Side-chain changes in a minibinder against a Sphingomonas VapC toxin

A tryptophan on a helix of the target marked the binding site, which combined nonpolar side chains with several lysines, arginines and acidic residues. The target was a VapC family toxin from a Sphingomonas type II toxin-antitoxin system, and the binder was an 85-residue minibinder. All structures and effects on binding were computed by a predictive model, not measured.

Target sequence: MRILLDTHFLIWLATDDQVLSRAEQRLLKAADTTILLSTISIWELRVKEAAQARRGKTEPALLAGDAITFARLNELPILAPHVDDYAAPLVPPITHTDPFDEMLLVHAQQLGAKLLTRDDRLSGHALAASPV

Starting binder sequence: NDDDDFEKEMYKVVNKISDMALKIAEEHVDEGEEAIMKGAVEIMSEVQKEYPELSGYEIGVLAPFTLHMLEAKFAAAKAAKAAAQ

Structure prediction before any mutation:
Amino acid sequence: MRILLDTHFLIWLATDDQVLSRAEQRLLKAADTTILLSTISIWELRVKEAAQARRGKTEPALLAGDAITFARLNELPILAPHVDDYAAPLVPPITHTDPFDEMLLVHAQQLGAKLLTRDDRLSGHALAASPV
Amino acid sequence: NDDDDFEKEMYKVVNKISDMALKIAEEHVDEGEEAIMKGAVEIMSEVQKEYPELSGYEIGVLAPFTLHMLEAKFAAAKAAKAAAQ
Repeated sequence: MRILLDTHFLIWLATDDQVLSRAEQRLLKAADTTILLSTISIWELRVKEAAQARRGKTEPALLAGDAITFARLNELPILAPHVDDYAAPLVPPITHTDPFDEMLLVHAQQLGAKLLTRDDRLSGHALAASPV
Repeated sequence: NDDDDFEKEMYKVVNKISDMALKIAEEHVDEGEEAIMKGAVEIMSEVQKEYPELSGYEIGVLAPFTLHMLEAKFAAAKAAKAAAQ
């Protein structure tokens, strides 16, 4: 099974995997699971970094550079969507407007993957994985 | 947590960028790549007017992201127009 991580799961996997449920850990550790990362999540991390820097606070939970290092050390591919991926409509369509979630779903669809997410608005969506 | 408040503000900016990109792409779908670059400049100008507190670092992260989002919205708009014909 091909699993694209949403940005929260990337953060949790790289920093504190005890946040993951037993079902989520079982999915990600399964021998037939291929874990994929998106450059969309790297951009989301950079947005978070920029917001944190304006506040003068310490670093966010995961820096974009640390996410890239984590992926390299664990042999997790970081893949970029192609602009033409957005030409194909989502099947099924979604109604919410979160740009990062929309781009991640488009990327998952083109990769033949499911997006691992806890977003309740995506519960039951064919492109979403929410293991129980 | 204080991080959630700044993240929520930043997601409002990202949502505004996405909404403007969609509108520009739909209105200018038949125009070439120059419309994408002009759209990116227009979006970033409006964002800076509405959110004058954004730092240069935040602008530097948002500008390339705005360009990608415009390219994505133009690709989707072109495909939707072709499918309707």

The starting binder met the target mainly through its first and third helices. The first lay against target residues including Glu44, Val47, Lys48, Pro99 and Phe100, while the third ran from Arg54 past Trp43 to Tyr86 and Ala87. Each variant was made from, and compared with, the working design, meaning the best design up to that point.

Asp3→Arg with Phe6→Trp left predicted affinity about the same. Asp3, in the binder's opening loop, had only grazed target Gln52 and Lys57, whereas arginine formed salt bridges with target Glu44 and Asp98. Tryptophan lay against target Arg55, as phenylalanine had. The new charge pairs and larger ring brought no net benefit, and the starting design was retained.

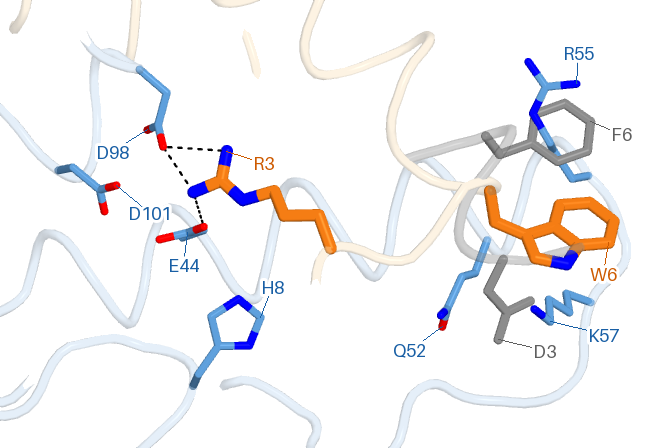
Phe6→Trp and Asp3→Arg are shown with old side chains in gray, new ones in orange, and target residues, including Glu44, Arg55 and Asp98, in blue. The close-ups each come from a single predicted structure, whose polar contacts are dashed; the text goes by what most predictions agree on, which may be fewer bonds.

Tyr11→Phe with Ala72→Gly was predicted to weaken binding greatly, and the pair was dropped. The variant could not be placed reliably on the target. Tyr11, in the first helix, had contacted target Phe100 and hydrogen-bonded to Glu44, while Ala72, in the third, had rested on target Tyr86. Either the missing hydroxyl or the flexibility of glycine within a helix may have been responsible.

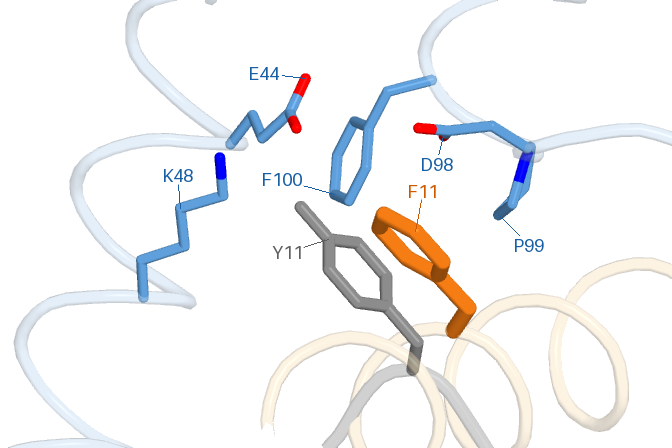
Tyr11→Phe is shown with target Glu44, Lys48 and Phe100.

Phe6→Pro with Asn15→Gln gave a better predicted binder, which became the working design. Proline kept the contact with target Arg55 and added Ala51 and Gln52. Glutamine, longer than asparagine, settled against target Pro99, which Asn15 had only brushed. The binder's Asp4 backbone also gained a hydrogen bond to target Arg55. Proline is often tolerated near the start of a helix and may have allowed a closer fit, although the two changes were not separated.

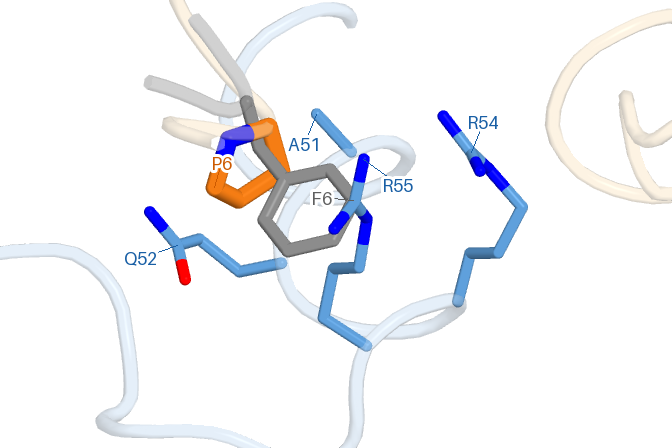
Phe6→Pro is shown with target Ala51, Gln52 and Arg55.

With Pro64→Phe and Ala76→Met, predicted affinity decreased sharply, and neither was kept. Like proline, phenylalanine made only marginal contact with target Trp43. Methionine engaged target Tyr86 more fully than alanine had, but binder Tyr57 and Val61 lost contact with target Ala53 and Ala50, respectively. The added bulk may have shifted the third helix.

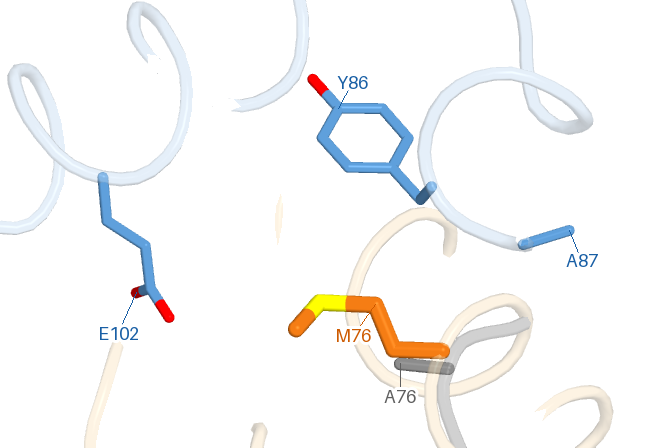
Ala76→Met appears beside target Tyr86, Ala87 and Glu102.

Glu7→Gln with Ser18→Phe produced a much poorer predicted binder and was set aside. Glutamine stayed against target Lys48 but lost the salt bridge to it and the hydrogen bond to Gln52. Phenylalanine kept serine's contact with target Pro99 and also reached Glu102. Farther away, binder His68 lost its hold on target Trp43 and Tyr86, suggesting a disturbance beyond the first helix.

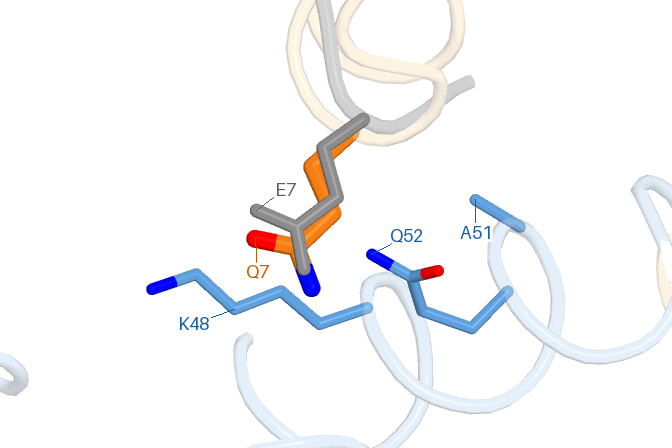
Glu7→Gln is shown with target Lys48, Ala51 and Gln52.

After Tyr11→Leu and Glu58→Asp, predicted binding was far weaker, and the working design stood. No dependable complex emerged. Leucine could not reproduce the tyrosine's hydrogen bond to target Glu44. Glu58 had lain against target Ala50 and formed a salt bridge with Arg54, which the shorter aspartate might have struggled to reach.

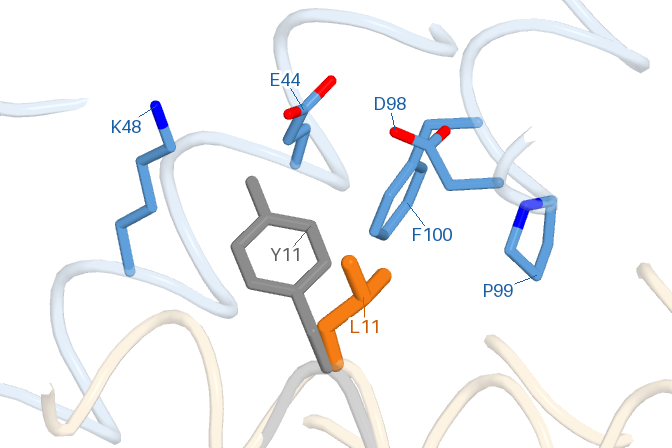
Tyr11→Leu appears with target Glu44, Pro99 and Phe100.

Tyr11→Glu, Phe65→Ile and Ala75→Leu together were expected to reduce affinity greatly and were discarded. The binding geometry was unresolved. The changes put an acid where tyrosine had bonded to the acidic target Glu44, removed the ring that had met target Trp43, Phe100 and Met103, and enlarged a side chain touching target Val83. Charge repulsion and poorer nonpolar packing were both plausible causes.

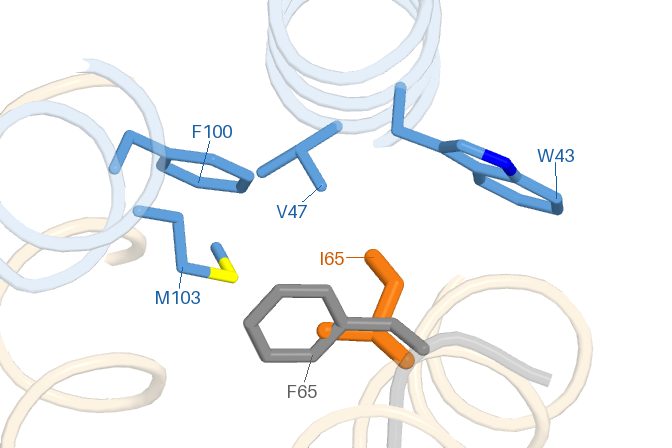
Phe65→Ile is shown among target Trp43, Val47, Phe100 and Met103.

Glu7→Lys, Phe65→Met and Glu71→Arg caused a large decrease in predicted affinity and were not adopted. With no reliable placement, the reasons could only be inferred. Lysine put a positive charge where Glu7 had paired with target Lys48, methionine replaced the flat ring beside target Trp43 with a flexible chain, and arginine reversed the charge next to target Val83.

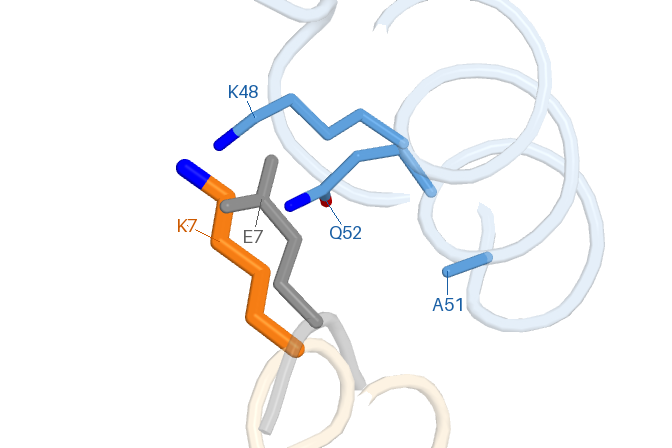
Glu7→Lys is overlaid on the earlier design's pose, with target Lys48, Ala51 and Gln52.

Asn1→Ser, Val61→Leu and Ala75→Val were predicted to strengthen binding, and all three entered the working design. Position 1 had no steady target contact before or after. Val61 had touched target Arg46, Val47 and Ala50, while leucine kept only Arg46. Position 75 moved from target Val83 to Tyr86 and Ala87, and binder His68 picked up Val83. Valine's larger nonpolar surface may have suited that patch, but other contacts were lost, including that of binder Phe65 with target Phe100, so the contacts explained the gain only partly.

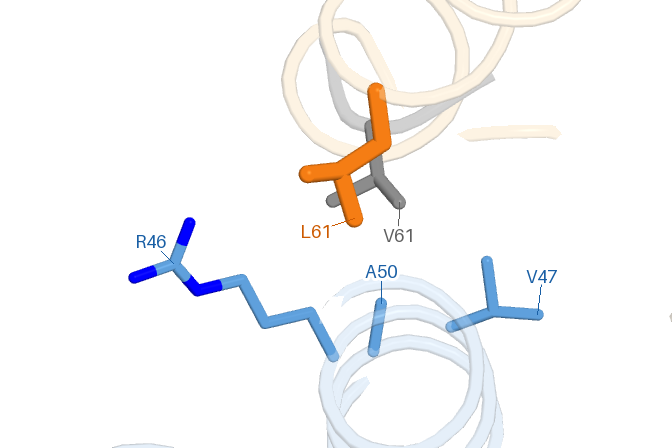
Val61→Leu is shown with target Arg46, Val47 and Ala50.

The variant carrying Glu58→Ile and Ala72→Leu was a far poorer predicted binder and was dropped. Isoleucine retained target Ala50 but gave up both the packing and the salt bridge with Arg54. Leucine kept target Tyr86 and exchanged Val83 for Glu102 and Val106, while binder His68 and Ala79 lost target Val83 and Ala87. New contacts elsewhere with target Pro99 and Phe100 apparently did not compensate.

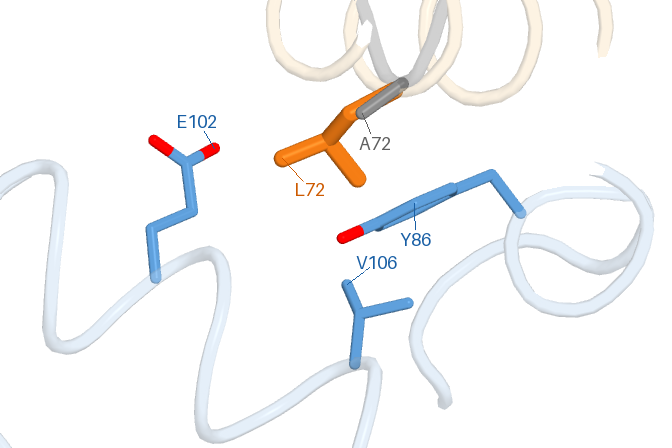
Ala72→Leu is shown with target Tyr86, Glu102 and Val106, the old binder overlaid on the new pose.

Tyr57→Glu with Val75→Ala weakened predicted binding, so the working design was unchanged. Glutamate still contacted target Ala50, as tyrosine had. Alanine lost valine's packing against target Tyr86 and Ala87 and only skimmed that surface, and the distant salt bridge from binder Glu7 to target Lys48 also disappeared. This was consistent with a useful role for Val75, without isolating it.

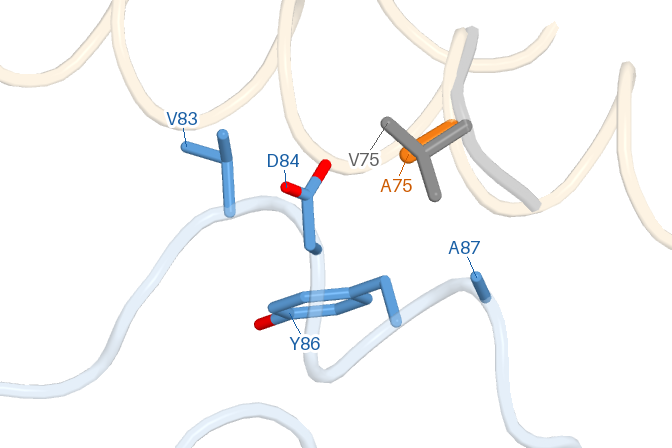
Val75→Ala appears with target Val83, Asp84, Tyr86 and Ala87.

With Asp3→Asn, Glu58→Tyr and Glu71→Phe, predicted affinity decreased steeply, and the variant was set aside. Its position on the target was uncertain. Asp3 had made no lasting contact in the working design, and Glu71 had leaned on target Val83. Tyrosine at 58 lacked the charge to pair with target Arg54, which offered one likely explanation.

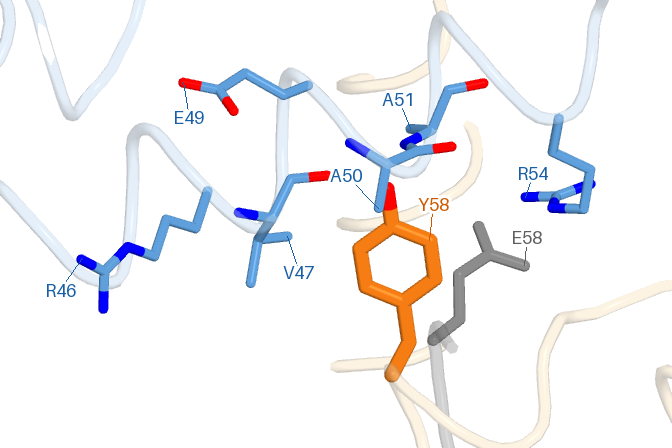
Glu58→Tyr is overlaid on the earlier design's pose, near target Arg46, Ala50 and Arg54.

Met69→Ser, Glu71→Arg and Ala72→Leu were expected to reduce affinity and were not kept. Serine largely gave up methionine's contact with target Met103, and arginine scarcely reached target Val83, where glutamate had rested. Position 72 shifted from target Val83 and Tyr86 to Met103 and Val106. As in the earlier Leu72 variant, binder Ala79 lost target Ala87, suggesting that bulk at 72 displaced this end of the helix.

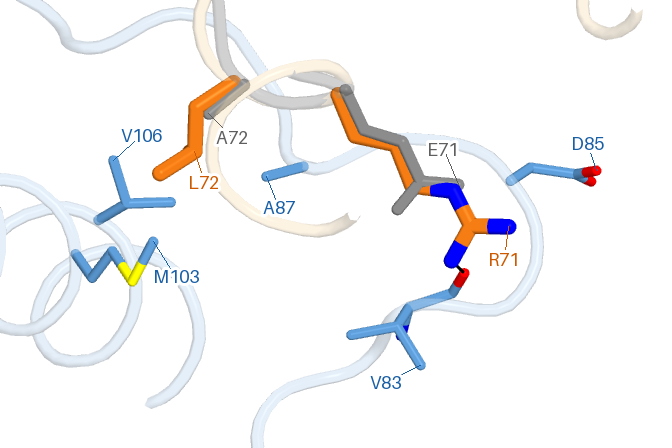
Ala72→Leu and Glu71→Arg are shown with target Val83, Met103 and Val106, the old binder overlaid on the new pose.

Lys73→Leu, Ala76→Leu and Ala79→Ile made predicted binding much weaker and were discarded. No trustworthy bound arrangement was found. Leucine at 73 could not preserve the salt bridge to target Glu102, and the two alanines had already fitted against target Tyr86 and Ala87, where larger side chains may have lacked room.

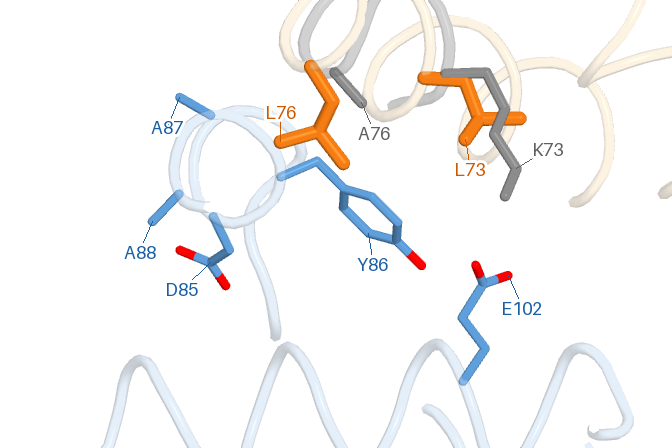
Ala76→Leu and Lys73→Leu are overlaid on the earlier design's pose, with target Tyr86, Ala87 and Glu102.

Glu7→Tyr with Met10→Phe was predicted to weaken binding severely, and the working design stood. The complex was not modelled with confidence. Tyrosine removed the charge that had paired with target Lys48, and a rigid phenylalanine may have fitted less well than flexible methionine against target Val47 and Ala51.

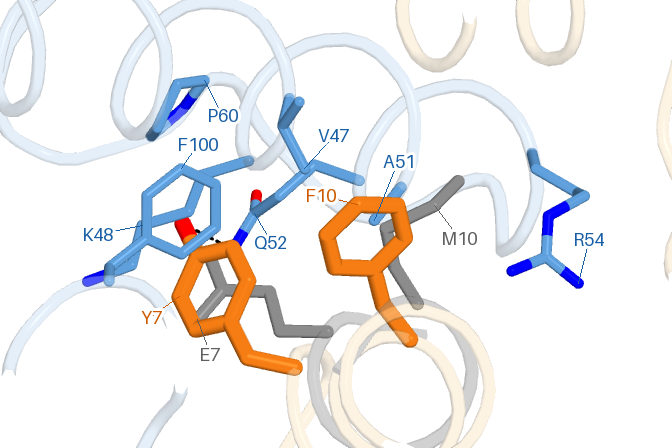
Glu7→Tyr and Met10→Phe appear with target Val47, Lys48, Ala51 and Gln52.

Leu54→Glu with Glu71→Tyr yielded a much poorer predicted binder, which was dropped. It had no reliable placement. Leu54, in a binder loop, had only grazed target Arg54, and Glu71 had contacted target Val83. These modest contacts did not explain so large a loss.

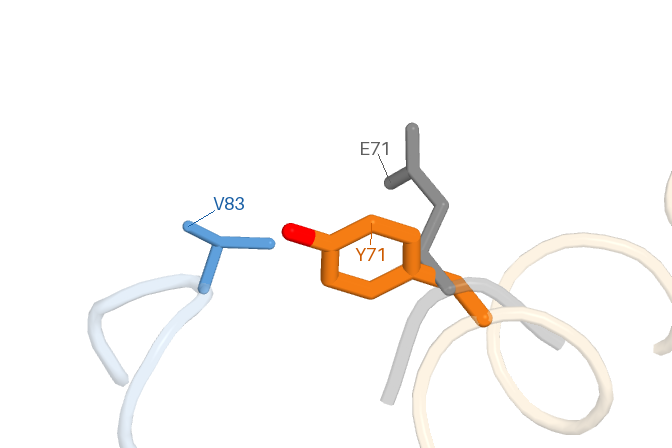
Glu71→Tyr is shown beside target Val83.

Tyr11→Ala, Glu53→Ser and Leu61→Pro greatly decreased predicted affinity and were not carried forward. The binding mode could not be established. Alanine removed the ring and hydroxyl that had engaged target Phe100 and Glu44, whereas Glu53 had hardly met target Arg54. Proline replaced a leucine lying against target Arg46 and may also have distorted the third helix.

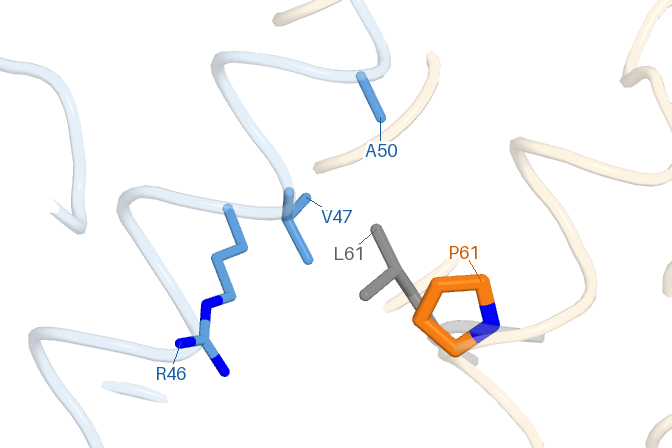
Leu61→Pro is overlaid on the earlier design's pose, with target Arg46, Val47 and Ala50.

With Pro64→Glu and His68→Phe, predicted affinity increased, and both joined the working design. Histidine had contacted target Val83, while phenylalanine spread across Pro81, His82, Val83 and Met103, a largely nonpolar patch suited to its ring. Glu64 just brushed target Trp43, where proline had made no steady contact, though removing proline may also have steadied the helix. Neither change was tested alone, and the gain came despite loss of the salt bridge between binder Glu7 and target Lys48.

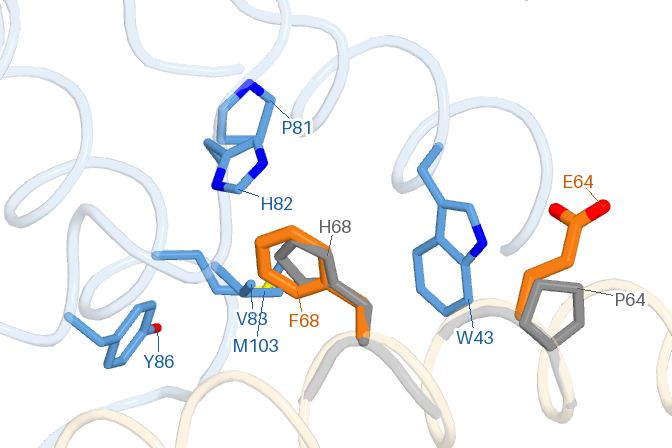
His68→Phe and Pro64→Glu are shown with target Trp43, Pro81, His82, Val83 and Met103.

This variant was the best overall and a far better predicted binder than the start, with a confidently modelled interface. It carried Asn1→Ser, Phe6→Pro, Asn15→Gln, Val61→Leu, Pro64→Glu, His68→Phe and Ala75→Val.

Final binder sequence: SDDDDPEKEMYKVVQKISDMALKIAEEHVDEGEEAIMKGAVEIMSEVQKEYPELSGYEIGLLAEFTLFMLEAKFVAAKAAKAAAQ

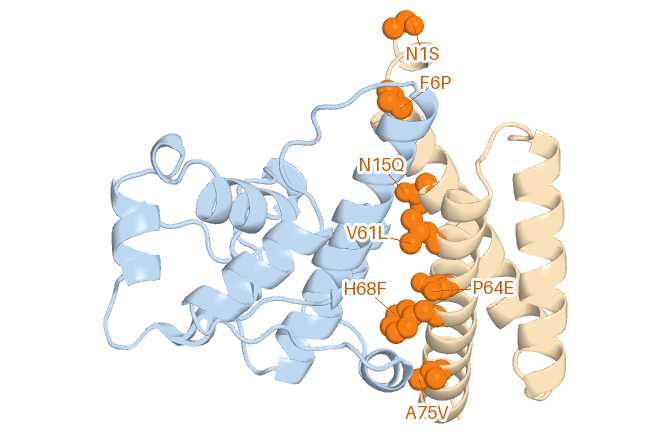
The final complex is shown with the target in pale blue, the binder in pale orange, and side chains differing from the start as orange spheres.

The predictions favored a binder with closely fitted nonpolar contacts flanked by matching charges, although each preference was inferred from changes made in combination. On the first helix, they favored a compact proline at 6 near target Ala51 and Arg55, glutamate at 7 by Lys48 and Gln52, flexible methionine at 10 on Val47, tyrosine at 11 for both Glu44 and Phe100, and glutamine at 15 on Pro99. On the third, they favored aromatic rings at 65 and 68 against target Trp43, Met103 and Pro81 to Val83, methionine at 69, and valine at 75 among small alanines at 72, 76 and 79. Binder Glu58 and Lys73 supplied the opposite charges for target Arg54 and Glu102.

The predictions disfavored every variant that replaced binder Glu7, Tyr11, Glu58, Phe65 or Glu71, as well as those that enlarged the alanines facing target Tyr86 and Ala87. They favored added nonpolar surface only at selected positions, with the tyrosine's hydrogen bond to target Glu44 and the salt bridge to target Arg54 left in place.